User: The target is archaeal 30S ribosomal protein S9: MAQALRVDPYKTVFVGKRKEAVARLKVERGQGRVMINGMPVELIGNWVVREKILVPLRLAEEVWRTHNFYINVQGGGIMGQADACAIAIARAIVAIDPDLKPVIERYDYHLLSGDPRRTEPKKPNRRSARRFKQKSYR

The starting minibinder is: SKEERIAQLKRFFRAFRRKFLRIIREFKRDAEGGSKLSLEILKEFKKAYRISKERYEEFLAGLENE

In silico complex, binder last:
């Protein structure tokens, strides 16, 4: 729709970026097909790479079961590409079903870090002492 | 080498397992506090972990038999 009250996920290209890797995802209604650069995700042999891509979908089973995901990814290394794909997938999932945003964020808030709804504090430890005094810590 | 790949895979799975079990524990605590939504989410995390672990075991077994 040229002007909608909400984002139309089926007319949106979802972009995920990690380091130098860029993934572009198109989604359509379907039966759970996931294609990466023209290859079914099931043919990825490396468990780490494949599960990085698939875990967000396992957490959103109803969205996964009812949609096909087509991803072109380029740049960076193989792990960065897997992360870029996961980011694009997470953004698509939340666009399709916003109620899944808290679930995806609890799994890995970095997948949605460009999302304005993100409010979790990310500070290291609270600083309760001055940094310039190397101090007595007892 | 094959041994290095197996060791690297095991390190990744240990980190993966640690993350998932921590999340499962957090939702379990919330569900014990009466949250029905947290109970439903807990079930999805448990299922996702179980499936990913099964895939890991298959992949590891394949590497060990090469």
């Amino acid at each position: 729709m040229a002007q909608a009250l909400r984002v139309d996920p089926y007319k949106t290209v979802f972009v995920g970026k990690r380091k130098e890797a860029v993934a572009r995802l198109k989604v359509e209604r379907g039966q759970g097909r996931v294609m990466i650069n023209g290859m079914p995700v099931e043919l990825i042999g490396n468990w780490v790479v494949r599960e990085k891509i698939l875990v967000p979908l396992r957490l959103a089973e109803e969205v996964w079961r009812t949609h096909n995901f087509y991803i072109n990814v380029q740049g960076g290394g193989i792990m960065g590409q897997a992360d870029a794909c996961a980011i694009a997938i997470a953004r698509a999932i939340v666009a399709i079903d916003p109620d899944l945003k808290p679930v995806i964020e609890r799994y890995d808030y970095h997948l949605l870090s460009g999302d304005p709804r993100r409010t979790e504090p990310k500070k290291p430890n609270r600083r309760s002492a001055r940094r310039f005094k190397q101090k007595s810590y007892r | 080498s094959k041994e290095e790949r197996i060791a690297q895979l095991k390190r990744f799975f240990r980190a993966f397992r640690r993350k998932f079990l921590r999340i499962i524990r957090e939702f379990k605590r919330d569900a014990e506090g009466g949250s029905k939504l947290s109970l439903e989410i807990l079930k999805e995390f448990k299922k996702a972990y179980r499936i990913s672990k099964e895939r890991y075991e298959e992949f590891l077994a394949g590497l060990e038999n090469e």

Every structure and binding effect discussed here is computed rather than measured.

Binder Phe13 rests against target Trp47. With Phe13 to Met, would predicted binding get stronger?

Reply: No, it is predicted to weaken. The variant has no reliable pose, though the loss suggests Trp47 prefers an aromatic neighbor.

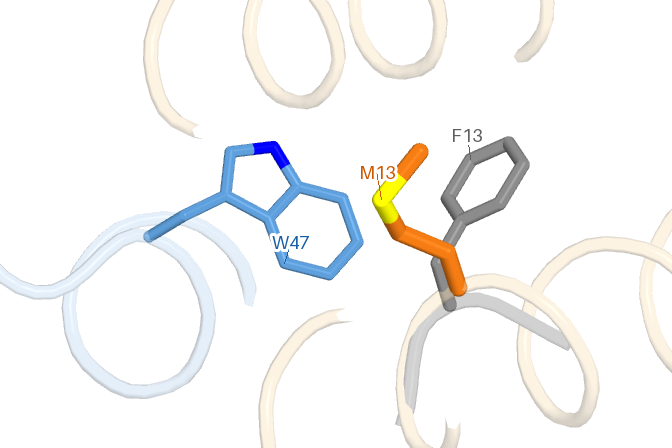
Phe13 to Met is overlaid on the earlier pose beside target Trp47, with the old side chain gray, the new orange and target residues blue. These views use one predicted model apiece and draw its polar contacts as dashes; the text goes by what most predictions agree on, which may be fewer bonds.

User: Binder Phe12 touches target Val48, and binder Phe20 touches Val55 and Tyr107. Do Phe12 to Met and Phe20 to Arg enhance modelled binding?

Reply: No, it is greatly diminished, with no dependable pose. Burying a charge at position 20 may be responsible, but neither change is tested alone.

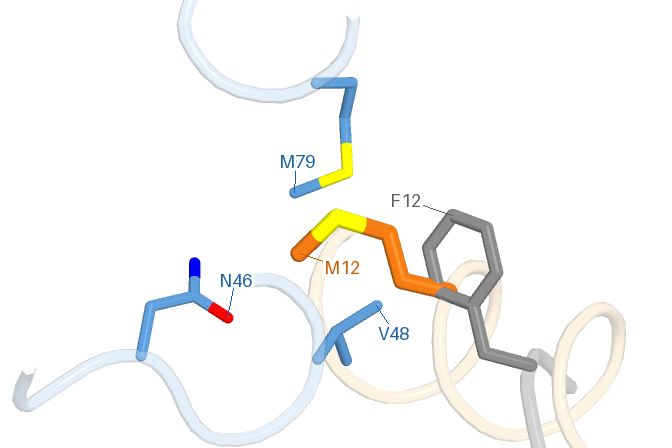
Phe12 to Met, with target Asn46, Val48 and Met79.

User: Binder Phe27 lies against target Arg106. Following Phe27 to Leu, how does the binder compare?

Reply: It is predicted to bind far better and becomes the incumbent. Leucine keeps that contact, and binder Phe45 now reaches Arg106 too. The smaller residue may let the surfaces settle closer.

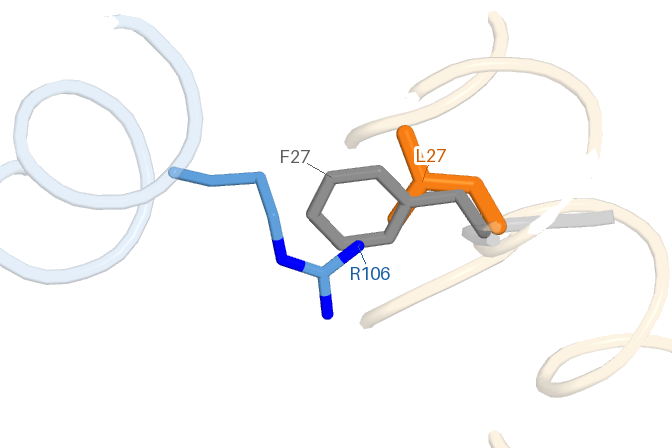
Phe27 to Leu, with target Arg106.

User: Binder Lys19 touches target Tyr107, hydrogen-bonds to its backbone and forms a salt bridge with Asp108. Is Lys19 to Tyr worse than the incumbent?

Reply: Yes, predicted binding is worse. Tyrosine keeps the Tyr107 interactions but loses the salt bridge, and binder Ile23 leaves target Arg106. Either loss could matter.

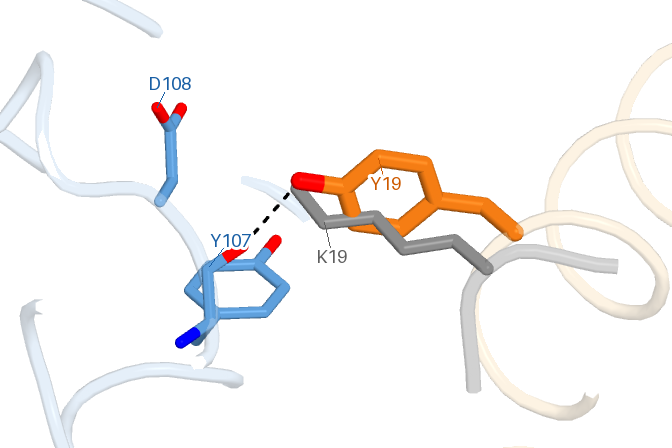
Lys19 to Tyr, with target Tyr107 and Asp108.

User: Binder Phe12 touches target Val48, while binder Asp30 pairs with target Arg106. Would Phe12 to Asp plus Asp30 to Glu strengthen computed binding?

Reply: Yes, it strengthens, and both changes carry forward. Asp12 touches target Trp47 as well as Val48, and Glu30 keeps the salt bridge. Its longer reach may help, but the contributions cannot be separated.

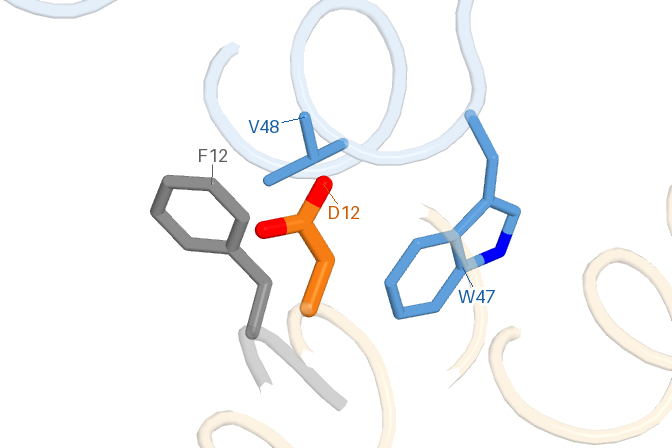
Phe12 to Asp, with target Trp47 and Val48.

User: Binder Arg55 sits near the similarly charged target Arg58. Does Arg55 to Gln enhance predicted binding?

Reply: No, it is essentially unaltered, so Arg55 stays. Glutamine hydrogen-bonds to target Arg50, which binder Phe59 now touches too. The repulsion it removes apparently costs little.

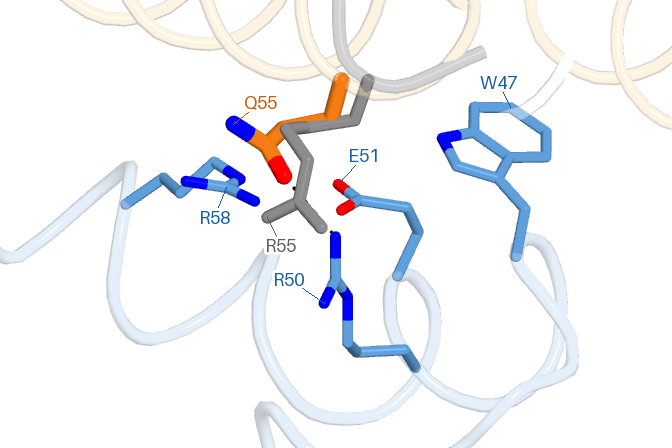
Arg55 to Gln, with target Arg50 and Arg58.

User: Binder Ala48 sits against target Leu59. How does Ala48 to Tyr compare with the incumbent?

Reply: It is expected to bind far worse. No trustworthy pose emerges; the ring is probably too large for the space.

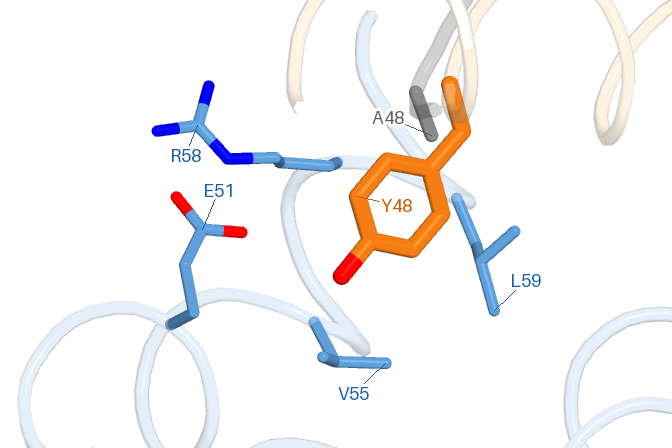
Ala48 to Tyr, with target Val55, Arg58 and Leu59.

User: At that same contact with target Leu59, is Ala48 to Leu worse than the incumbent?

Reply: Yes, modelled binding is far worse. Leucine touches target Val55, Arg58 and Leu59, but binder Phe16 loses Val55 and binder Phe59 loses target Asn46. Extra bulk seems to wedge the surfaces apart, even while adding local contacts.

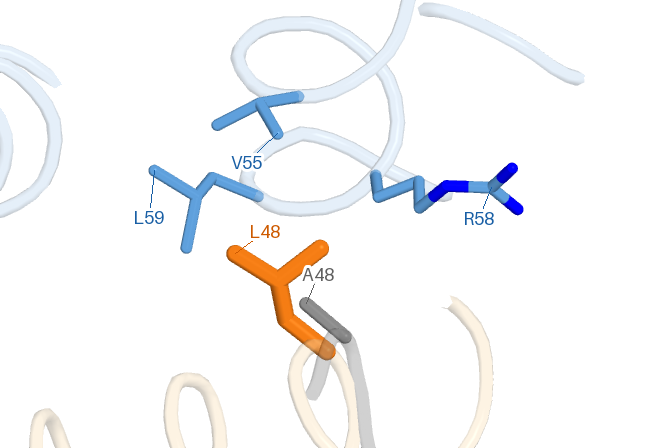
Ala48 to Leu, with target Val55, Arg58 and Leu59.

User: Binder Phe59 covers target Gly45, Asn46 and Trp47. Would Phe59 to Val make predicted binding stronger?

Reply: No, it stays about the same, and Phe59 remains. Valine touches only Trp47, suggesting the loop contacts at Gly45 and Asn46 are dispensable.

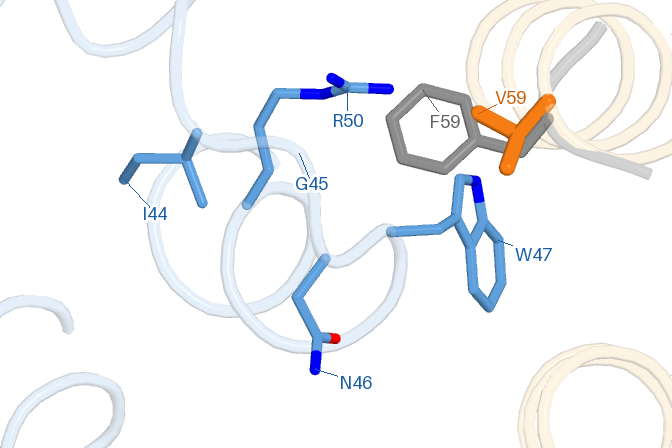
Phe59 to Val, with target Gly45, Asn46 and Trp47.

User: Binder Glu44 lies near target Glu61, and binder Tyr56 rests on target Trp47. Do Glu44 to Tyr and Tyr56 to Met enhance computed binding?

Reply: No, it falls sharply. Tyr44 reaches target Leu59, Leu100 and Val103, and Met56 still touches Trp47, but binder Ser52 loses its backbone hydrogen bond to Trp47. Removing the ring at 56 may unsettle that region, though this round cannot isolate the cause.

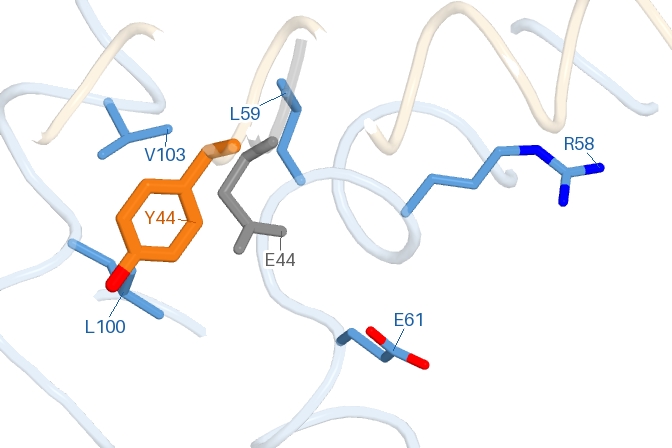
Glu44 to Tyr, with target Leu59, Glu61, Leu100 and Val103.

User: Binder Leu27 meets target Arg106, and binder Tyr56 meets target Trp47. Is Leu27 to Tyr with Tyr56 to Leu worse than the incumbent?

Reply: Yes, predicted binding is far worse, and the pose is uncertain. Restoring bulk at 27 or removing the ring at 56 could each contribute.

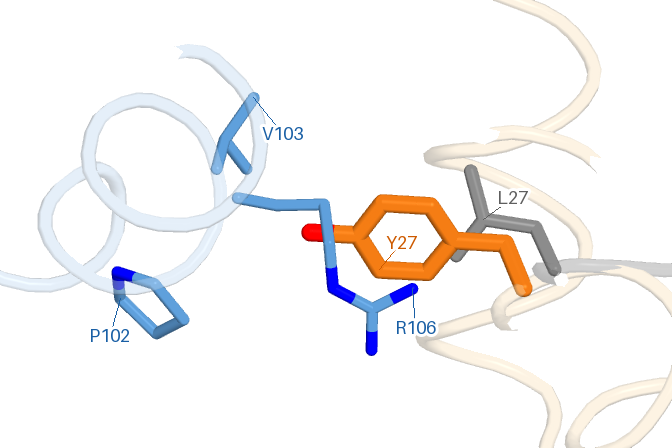
Leu27 to Tyr, overlaid on the earlier pose, with target Pro102, Val103 and Arg106.

User: Would Tyr56 to Glu alone, at that contact with target Trp47, strengthen modelled binding?

Reply: No, it weakens greatly. Glutamate only grazes Trp47, and binder Asp12, Phe16 and Ser52 lose their contacts with it, although binder Glu26 gains a salt bridge to target Arg106. Tyrosine's broad ring probably supports the whole cluster around Trp47.

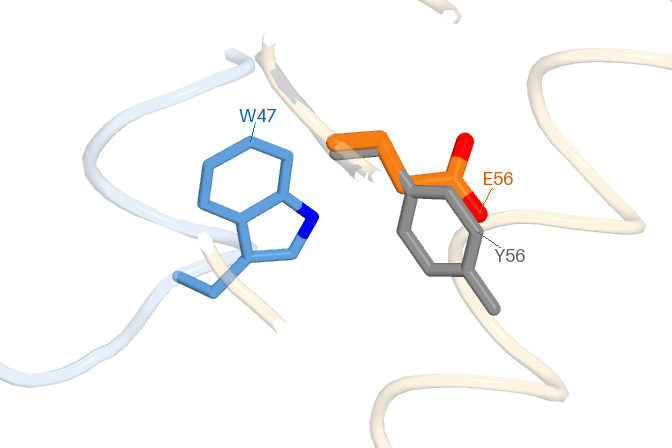
Tyr56 to Glu beside target Trp47, with the old binder overlaid on the new pose.

User: Binder Asp12 touches target Trp47 and Val48. Is predicted binding enhanced by Asp12 to Gln?

Reply: No, it is essentially unchanged, so Asp12 stays. Glutamine touches only Val48, suggesting that neither the charge nor the Trp47 contact is essential here.

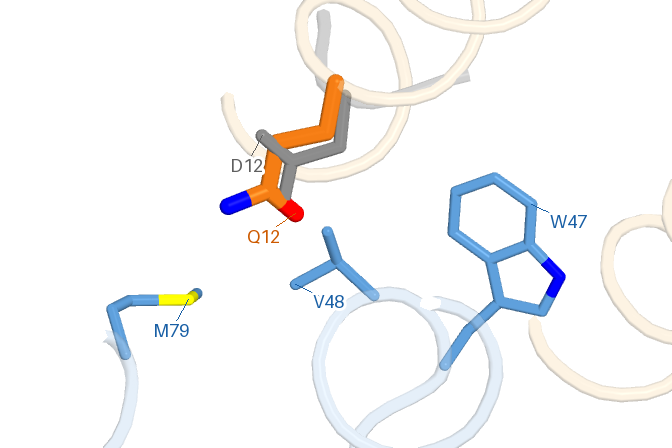
Asp12 to Gln, with target Trp47, Val48 and Met79.

User: Binder Ile51 leans on target Arg58. Following Ile51 to Trp, how does the binder compare?

Reply: It is predicted to bind worse. Tryptophan keeps Arg58 and adds target Glu61 and Trp64, but binder Phe16 loses target Val55. The large ring may shift the binder off its central packing.

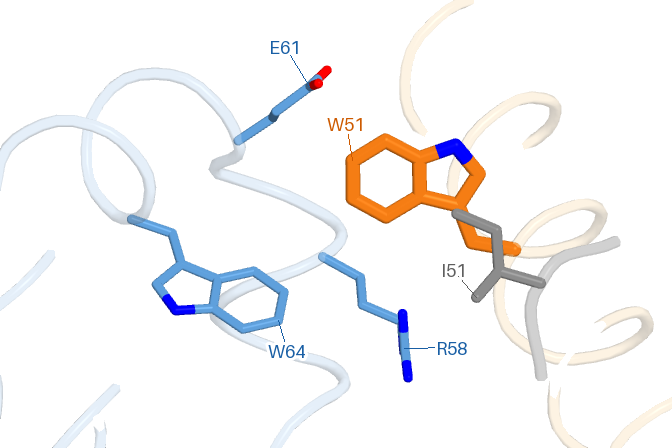
Ile51 to Trp, with target Arg58, Glu61 and Trp64.

User: Binder Ile23 touches target Arg106 and Tyr107. Binder Ser52 hydrogen-bonds to target Glu51 and Arg58, with a backbone bond to Trp47. Is Ile23 to Trp with Ser52 to Arg worse than the incumbent?

Reply: Yes, computed binding is far worse, without a credible pose. Both changes add bulk where space is probably tight, and either could be responsible.

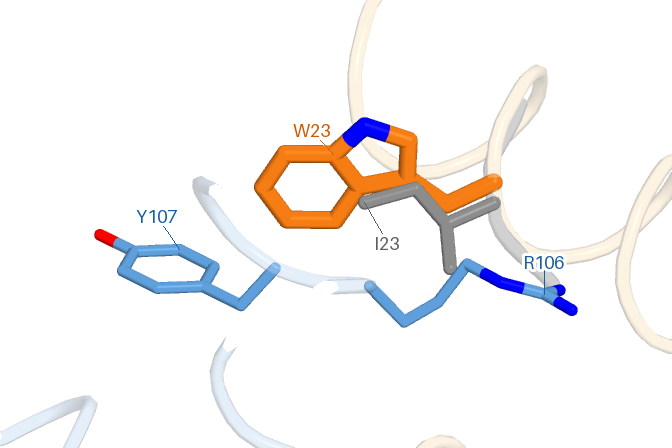
Ile23 to Trp, overlaid on the earlier pose, with target Arg106 and Tyr107.

User: Binder Lys19 touches and hydrogen-bonds to target Tyr107, and binder Arg55 lies near target Arg58. Would Lys19 to Met with Arg55 to Pro strengthen predicted binding?

Reply: No, it weakens greatly. Met19 touches Tyr107 without the hydrogen bond, and Pro55 just brushes target Trp47, Arg50 and Glu51. Proline may distort the binder's second helix, though the lost bond could also matter.

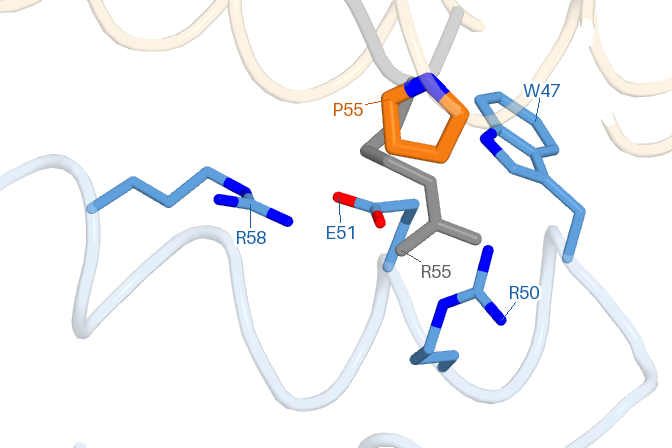
Arg55 to Pro, with target Trp47, Arg50, Glu51 and Arg58.

User: Binder Glu44 sits near another negative charge, target Glu61. Does Glu44 to Arg enhance modelled binding?

Reply: Yes, it is enhanced, making this the incumbent. Arginine forms a salt bridge with target Glu62, hydrogen-bonds to the Leu59 backbone and touches Val103, while binder Ile41 gains target Pro102. A long, positive side chain likely suits this acidic patch.

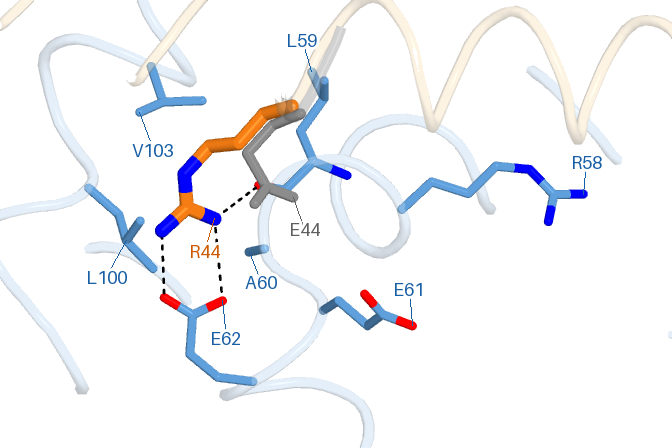
Glu44 to Arg, with target Leu59, Glu61, Glu62 and Val103.

User: Binder Gly33 makes no lasting target contact, and binder Phe59 touches target Gly45 and Trp47. How does Gly33 to Ala with Phe59 to Thr compare?

Reply: It is predicted to bind comparably, so the incumbent stands. Ala33 remains unengaged, while Thr59 keeps Trp47 and hydrogen-bonds to target Arg50. Position 59 again looks tolerant.

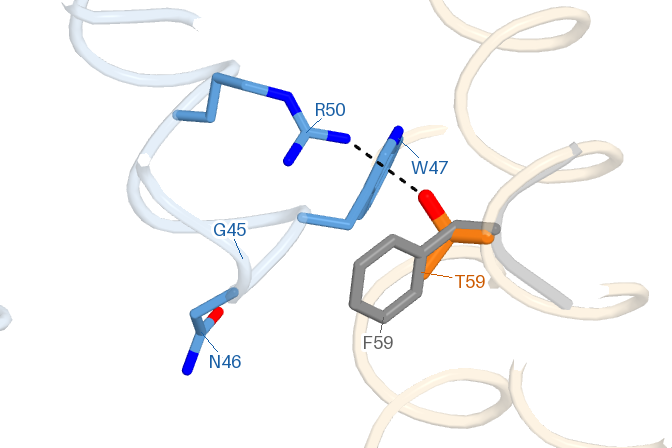
Phe59 to Thr, with target Gly45, Trp47 and Arg50.

User: Which design ranks best overall, and what does this target want?

Reply: The best carries Phe12 to Asp, Phe27 to Leu, Asp30 to Glu and Glu44 to Arg. It has a confidently modelled interface and is predicted to bind far better than the start: SKEERIAQLKRDFRAFRRKFLRIIRELKREAEGGSKLSLEILKRFKKAYRISKERYEEFLAGLENE

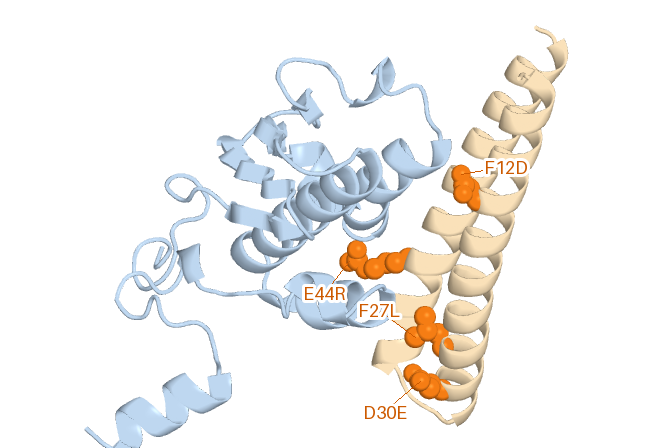
The final complex, with the target pale blue, the binder pale orange and side chains that differ from the start as orange spheres.

The predictions favor aromatic residues at binder positions 13 and 56 against target Trp47. Binder Phe16, Phe20 and Phe45 extend the hydrophobic face across target Val55, Leu59 and Tyr107, though none is tested alone. Near target Arg106, leucine beats phenylalanine at 27, with an acid at 30 supplying a salt bridge. Positive side chains are favored at 19, by target Tyr107 and Asp108, and at 44, by target Glu61 and Glu62.

They also favor a tiny residue at 48, a moderate hydrophobic one at 51 and, less certainly, a small hydrogen-bonding one at 52. Positions 12, 55 and 59 allow some variety. The things to avoid are added bulk at 48 or 51, losing the ring at 56 and, probably, a charge at 20 or proline within the second helix.